Biochemist: A phenylalanine on a strand is the only aromatic residue at this site on a response regulatory domain-containing protein from Elizabethkingia.

The target sequence is: MKTLEMLLVTNQQTDFNQFSNWKITSAENIEAAIEKIQSIDFDLIAVENNFDQNLTAKLQKIANLQQSDVPVFPFSSVADIIEKSNQVTEELKIQKQQNYSFTDNMFESHPLYCNK

The starting nanobody is: QVQLVESGGGLVQAGDSLRLSCAASGRTYILGAMAWFRQAPGKEREFVAAITLIGGSTYYADSVRGRFTISKDNAKNTVNLRMNSLKSEDTAIYYCAAARFIYEDDVDEAGPYDYWGQGTQVTVSS

Structure prediction before any mutation:
Amino acid sequence: MKTLEMLLVTNQQTDFNQFSNWKITSAENIEAAIEKIQSIDFDLIAVENNFDQNLTAKLQKIANLQQSDVPVFPFSSVADIIEKSNQVTEELKIQKQQNYSFTDNMFESHPLYCNK
Amino acid sequence: QVQLVESGGGLVQAGDSLRLSCAASGRTYILGAMAWFRQAPGKEREFVAAITLIGGSTYYADSVRGRFTISKDNAKNTVNLRMNSLKSEDTAIYYCAAARFIYEDDVDEAGPYDYWGQGTQVTVSS
Repeated sequence: MKTLEMLLVTNQQTDFNQFSNWKITSAENIEAAIEKIQSIDFDLIAVENNFDQNLTAKLQKIANLQQSDVPVFPFSSVADIIEKSNQVTEELKIQKQQNYSFTDNMFESHPLYCNK
Repeated sequence: QVQLVESGGGLVQAGDSLRLSCAASGRTYILGAMAWFRQAPGKEREFVAAITLIGGSTYYADSVRGRFTISKDNAKNTVNLRMNSLKSEDTAIYYCAAARFIYEDDVDEAGPYDYWGQGTQVTVSS
């Protein structure tokens, strides 16, 4: 089981106990977020929609130079974060399922895990 | 990597309805919004409608508000544009577009949209 990495960019206190399969790293502002992405490969970057739009766009461009397809999205509520995190989890399961089944089944017998 | 394929275009009479679909494939989880733009002969491409893929907020150009409805089907990774009360002025090539990140203020601008379909022709005869 793989822990997914989320970067949460907010200067508000939030309760994310609902994200048990996600490791959450917080950043108080866009500059701190840019520093975090230098050391951690995130699977999702959530940015509170009250930050400066130009700075948020810069964060997205920098993140995508390092990880071309990491989603960066603005959120207004915890519900938005939950919805997006579920989408990412589901799509990564589908992607792993396609790659794993074709390669591993051809050359080795080993148990196939359901990527649910 | 995301691919977009439009379908549903055709020739119709003024007053008719038509439904366009845009199917997204590939790494669709990176997308934050999808939109329709159109380009009539001799004119610049213009915004038609957009929908956010989280939250489902919809946006419309004034020229189509009340006549067109954008919707999404997350199970099929498709976005649809139902076009009612079509006018000859709606004749154009309709393009599906998708953006990884977009603010509400920018939904009607083409620049933020990273991925584009090939377009589908809609012709409305009077």

How should I read the substitutions?

Structural biologist: All are in the nanobody, and numbering runs sequentially along each chain. Every structure and binding outcome is computed, not measured. Each step is compared with the baseline, the best design so far.

Biochemist: Would Y29H, in CDR1, tighten or loosen the grip?

Structural biologist: Loosen it, by prediction. The tyrosine lies against target P71, Q87, V88, E91 and L92, and its backbone hydrogen-bonds to K84. Histidine yields no reliable binding geometry.

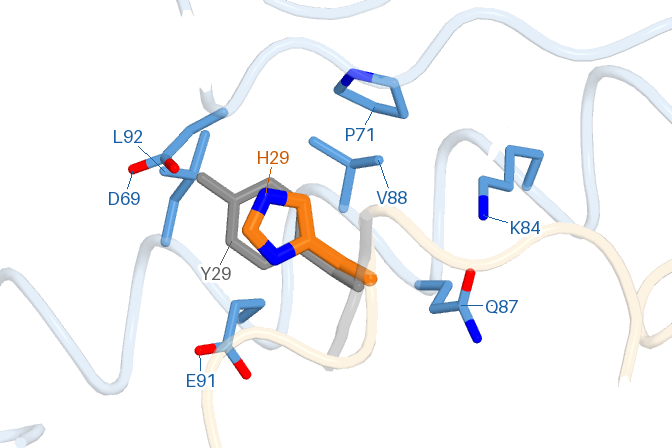
Y29H, old side chain gray and new orange, with target residues including P71, Q87 and E91 in blue. Only one of the repeated predictions is pictured each time, with dashes for its possible hydrogen bonds; the discussion ignores those that don't recur across predictions.

Biochemist: Does Y29V leave binding unchanged?

Structural biologist: No, predicted binding goes down. A short, branched side chain replaces the broad ring, and the nanobody cannot be placed with confidence.

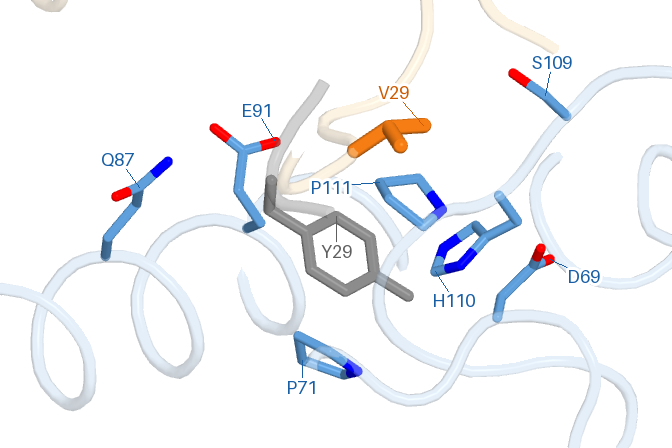
Y29V with target P71, Q87 and E91.

Biochemist: Should R100L, in CDR3, be avoided?

Structural biologist: Yes, modelled binding drops. Arginine hydrogen-bonds to the backbone of target S68. Leucine's side chain cannot, which may be why the docking becomes uncertain.

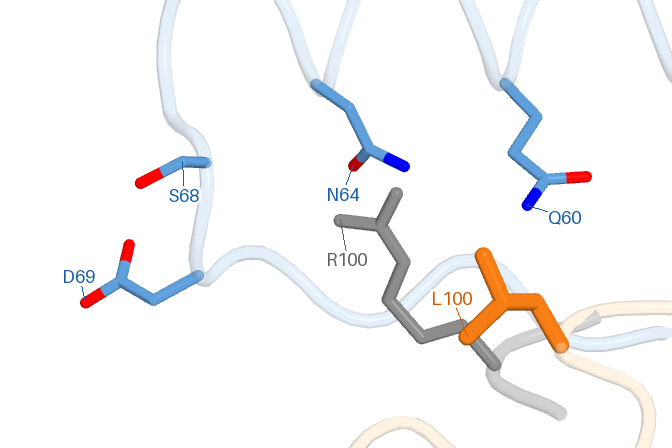
R100L with target N64, S68 and D69.

Biochemist: Predict the effect of Y29S on complex formation.

Structural biologist: It is predicted to be favoured, so Y29S enters the baseline. Serine gives up most of the ring's packing but keeps target Q87 and K84, and hydrogen-bonds to E91 through both side chain and backbone. Binder T28 also gains a backbone bond to E91. A smaller residue may let the loop settle against the helix.

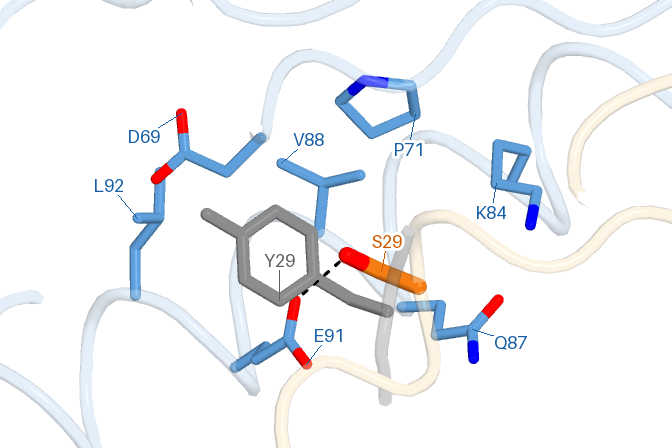
Y29S with target K84, Q87 and E91.

Biochemist: Does T28H strengthen or weaken the complex?

Structural biologist: It weakens the predicted complex greatly. Threonine's backbone bonds to target E91, while histidine leaves no dependable structure to explain the loss.

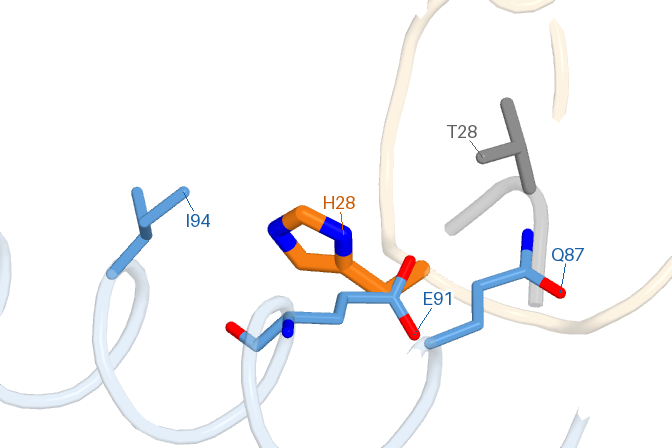
T28H laid onto the earlier design's pose, with target Q87, E91 and I94.

Biochemist: Would S29F tighten or loosen the grip?

Structural biologist: Loosen it sharply, in the model. No trustworthy arrangement emerges. Phenylalanine lacks serine's hydroxyl, and its bulk may disturb the loop's backbone bonds to target K84 and E91.

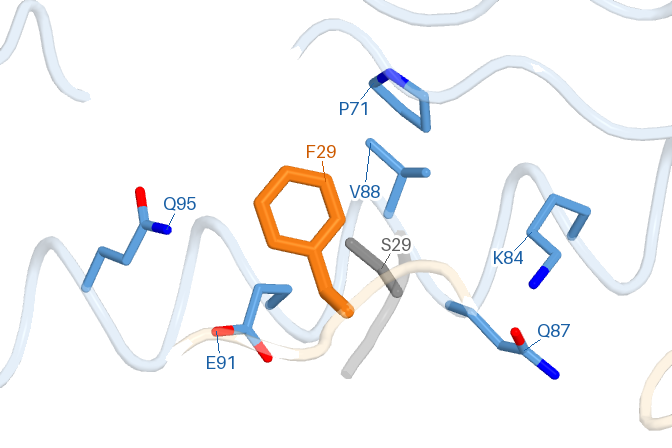
S29F with target K84, Q87 and E91.

Biochemist: Does G32N, in CDR1, leave binding unchanged?

Structural biologist: No, computed binding goes up, and G32N joins Y29S in the baseline. Glycine makes no consistent contact, whereas asparagine hydrogen-bonds to the backbone of target V72 and rests against F73. Its amide seems well suited to an accessible strand backbone. Binder I30 also gains target P71, while binder I54 loses contact with F73.

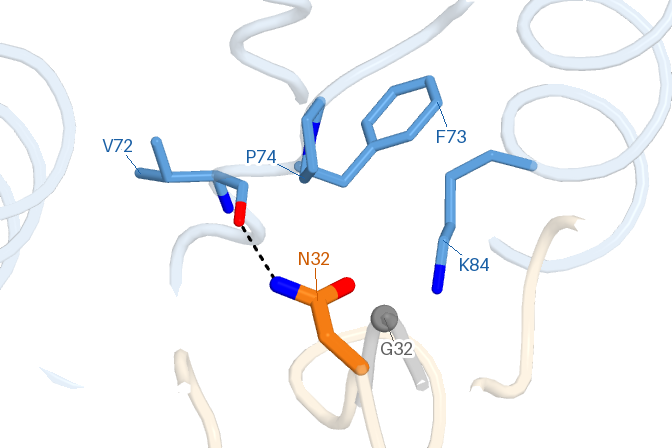
G32N with target V72, F73 and P74.

Biochemist: Should N32E be avoided?

Structural biologist: Yes, predicted binding drops steeply. Glutamate touches target P74 but loses V72 and F73. A carboxylate cannot donate a hydrogen bond as the amide can, which plausibly costs it the link to the strand.

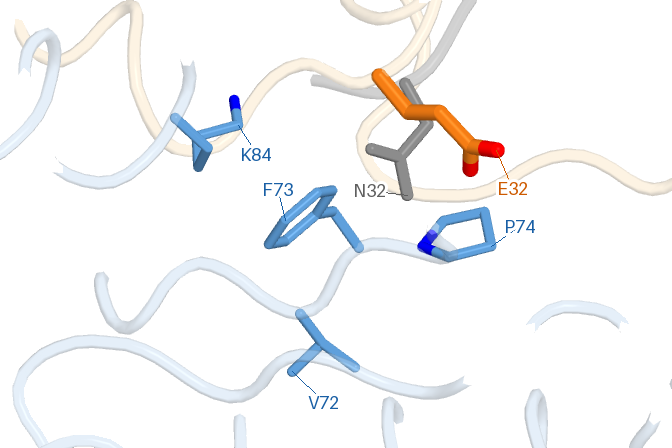
N32E with target V72, F73 and P74.

Biochemist: What do you predict for complex formation with I30V?

Structural biologist: It is expected to be about the same, so the baseline stays. Valine, one carbon shorter, still meets target D69 and P71. A hydrogen bond from binder R100 to target N64 disappears at little apparent cost.

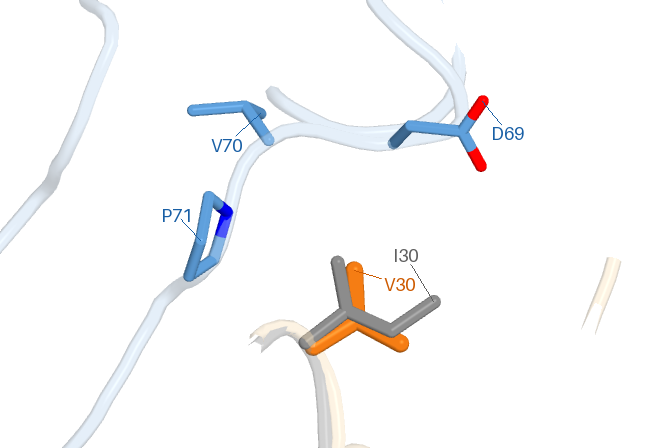
I30V with target D69, V70 and P71.

Biochemist: Does I54R, in CDR2, strengthen or weaken the complex?

Structural biologist: It is predicted to weaken it severely. Isoleucine sits against target D80, E83 and K84. Arginine keeps only D80, forming a salt bridge, and the nanobody shifts. Binder R27 loses its salt bridge to target D69, and binder L31 and R100 lose hydrogen bonds to target K84 and N64. The new charge pair apparently cannot repay that disruption.

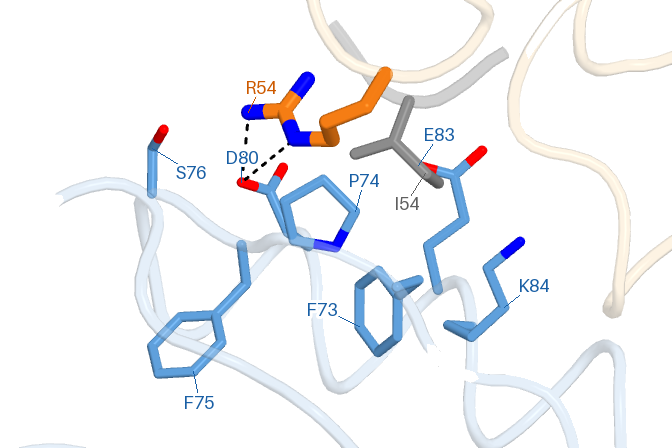
I54R with target D80, E83 and K84.

Biochemist: Would Y103F, in CDR3, tighten or loosen the grip?

Structural biologist: Likely neither, by prediction, so tyrosine stays. It contacts target Q53, N54 and A57 and hydrogen-bonds to N54, whereas phenylalanine keeps only Q53. Binder R27's salt bridge and R100's bond to target N64 also go. The contacts don't explain why this costs so little.

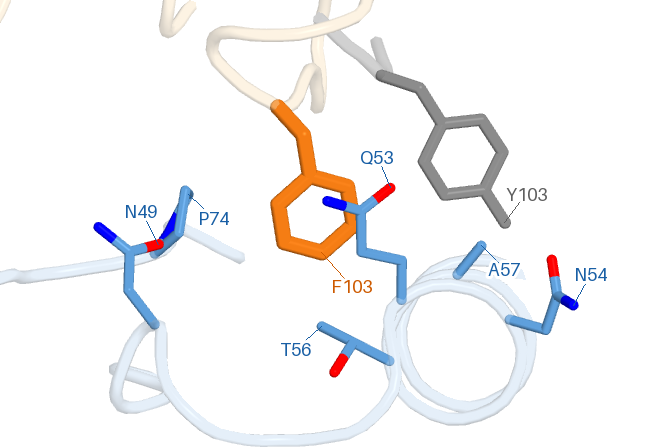
Y103F with target Q53, N54 and A57.

Biochemist: Does S29Y leave binding unchanged, now that N32 is present?

Structural biologist: No, modelled binding goes down. The ring regains target P71 and the nanobody moves, bringing its F101 onto target V72 and F73. But binder residues 28 and 29 lose their hydrogen bonds to target E91, and binder I30 loses P71. The added packing seems a poor trade.

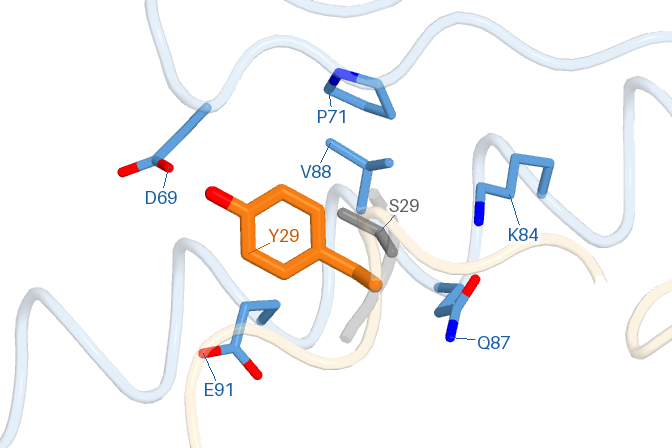
S29Y with target P71, Q87 and E91.

Biochemist: Should T28F be avoided?

Structural biologist: Not necessarily; it is predicted to be neutral, and the baseline keeps threonine. The backbone bond to target E91 survives, though binder R27 loses its salt bridge and I30 its contact with target P71. Bulk alone therefore seems not to explain histidine's result on the earlier baseline.

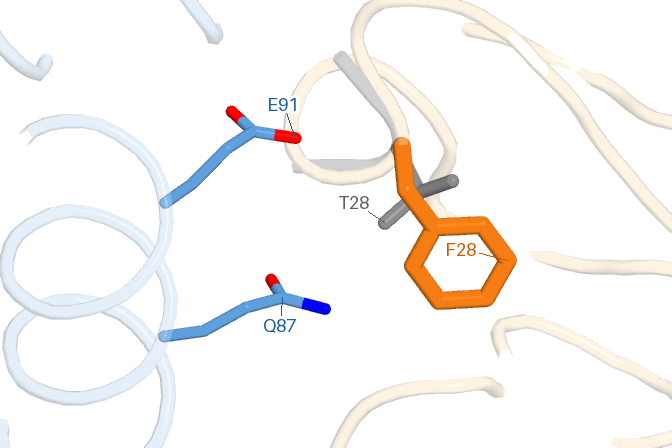
T28F with target Q87 and E91.

Biochemist: Predict how S29A affects complex formation.

Structural biologist: It is predicted to leave it essentially unaffected, and serine stays. Alanine keeps the backbone bonds to target K84 and E91 and touches Q87 and V88. Since the hydroxyl is dispensable, small size probably accounts for serine's advantage.

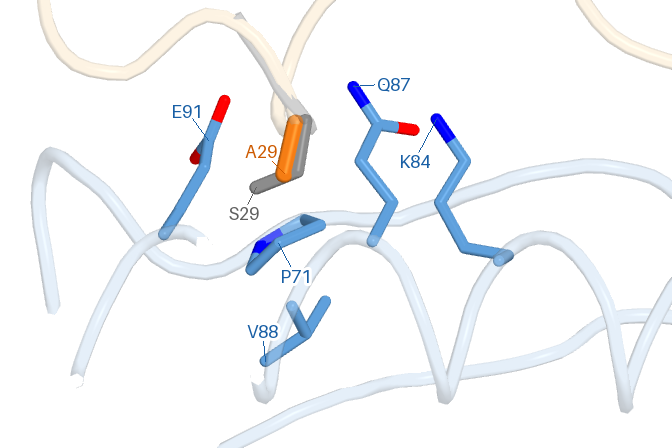
S29A with target K84, Q87, V88 and E91.

Biochemist: Does Y103L strengthen or weaken the complex?

Structural biologist: It strengthens it in the model, and Y103L joins the baseline. Leucine lies against target Q53 and N54, without tyrosine's hydrogen bond or A57 contact. Binder R27 loses its salt bridge to target D69, I54 its contact with target E83, and R100 its bond to target N64. Leucine may fit more comfortably, but these contacts don't account for the gain.

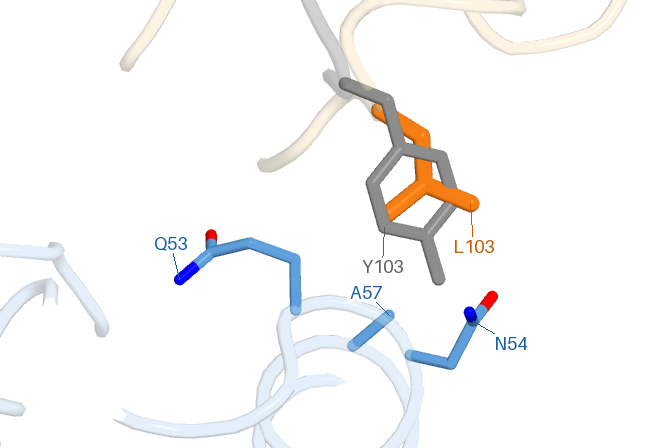
Y103L with target Q53, N54 and A57.

Biochemist: Would S29I tighten or loosen the grip?

Structural biologist: The predicted grip is far looser. Isoleucine keeps the backbone bond to target K84 and touches Q87 and V88, but loses serine's bonds to E91. Binder T28 also loses its hydrogen bond to Q87 and backbone bond to E91. Branching near the backbone may crowd the loop, which would fit valine's result too.

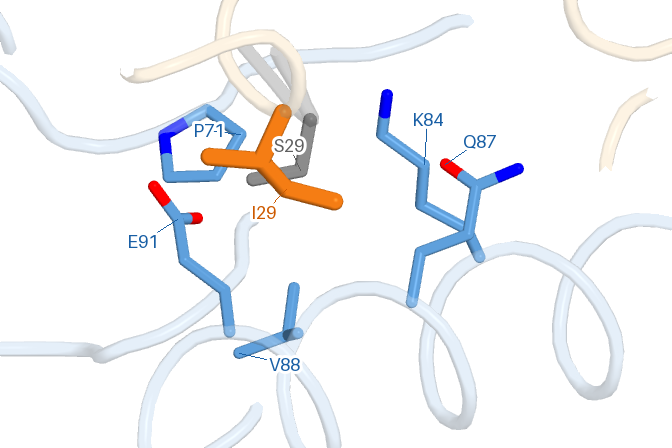
S29I with target Q87, V88 and E91.

Biochemist: Does I30Y leave binding unchanged?

Structural biologist: No, computed binding falls a long way. Tyrosine still meets target D69 and P71, and binder S29 and I54 gain target V88 and E83, respectively. However, binder T28 loses side-chain hydrogen bonds to target Q87 and E91, and binder L103 loses target N54. The larger ring may unsettle the surrounding interface.

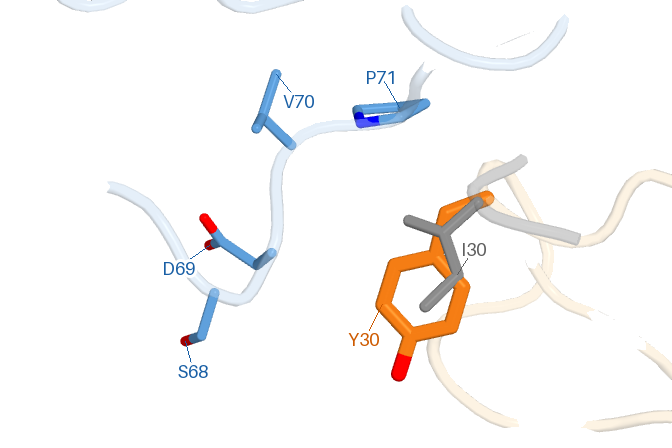
I30Y with target D69, V70 and P71.

Biochemist: Which design comes out best overall?

Structural biologist: Y29S/G32N/Y103L, which has a confidently modelled interface and is predicted to bind far better than the start.

Its sequence is: QVQLVESGGGLVQAGDSLRLSCAASGRTSILNAMAWFRQAPGKEREFVAAITLIGGSTYYADSVRGRFTISKDNAKNTVNLRMNSLKSEDTAIYYCAAARFILEDDVDEAGPYDYWGQGTQVTVSS

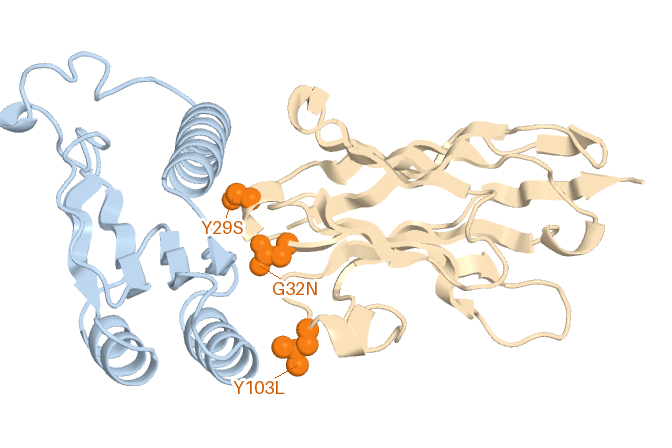
The whole complex, target pale blue and nanobody pale orange, with the Y29S/G32N/Y103L side chains as orange spheres.

Biochemist: So what does this target want from a binder?

Structural biologist: The predictions favour a CDR1 whose backbone, at positions 28, 29 and 31, hydrogen-bonds to the target helix bearing K84 and E91. That goes with a small serine or alanine at 29 and threonine at 28, where phenylalanine is tolerated. They also favour isoleucine or valine at 30 against target D69 and P71, and asparagine at 32 to reach the strand at V72 and F73.

Beyond CDR1, they favour isoleucine at 54 against target D80 and K84, arginine at 100 for the backbone of target S68, and leucine at 103 against target Q53 and N54. Binder F101 covers target T56, A57, Q60 and P74, though no substitution tests it.

They disfavour bulky or branched residues at 29, histidine at 28, tyrosine at 30, glutamate at 32, arginine at 54 and leucine at 100.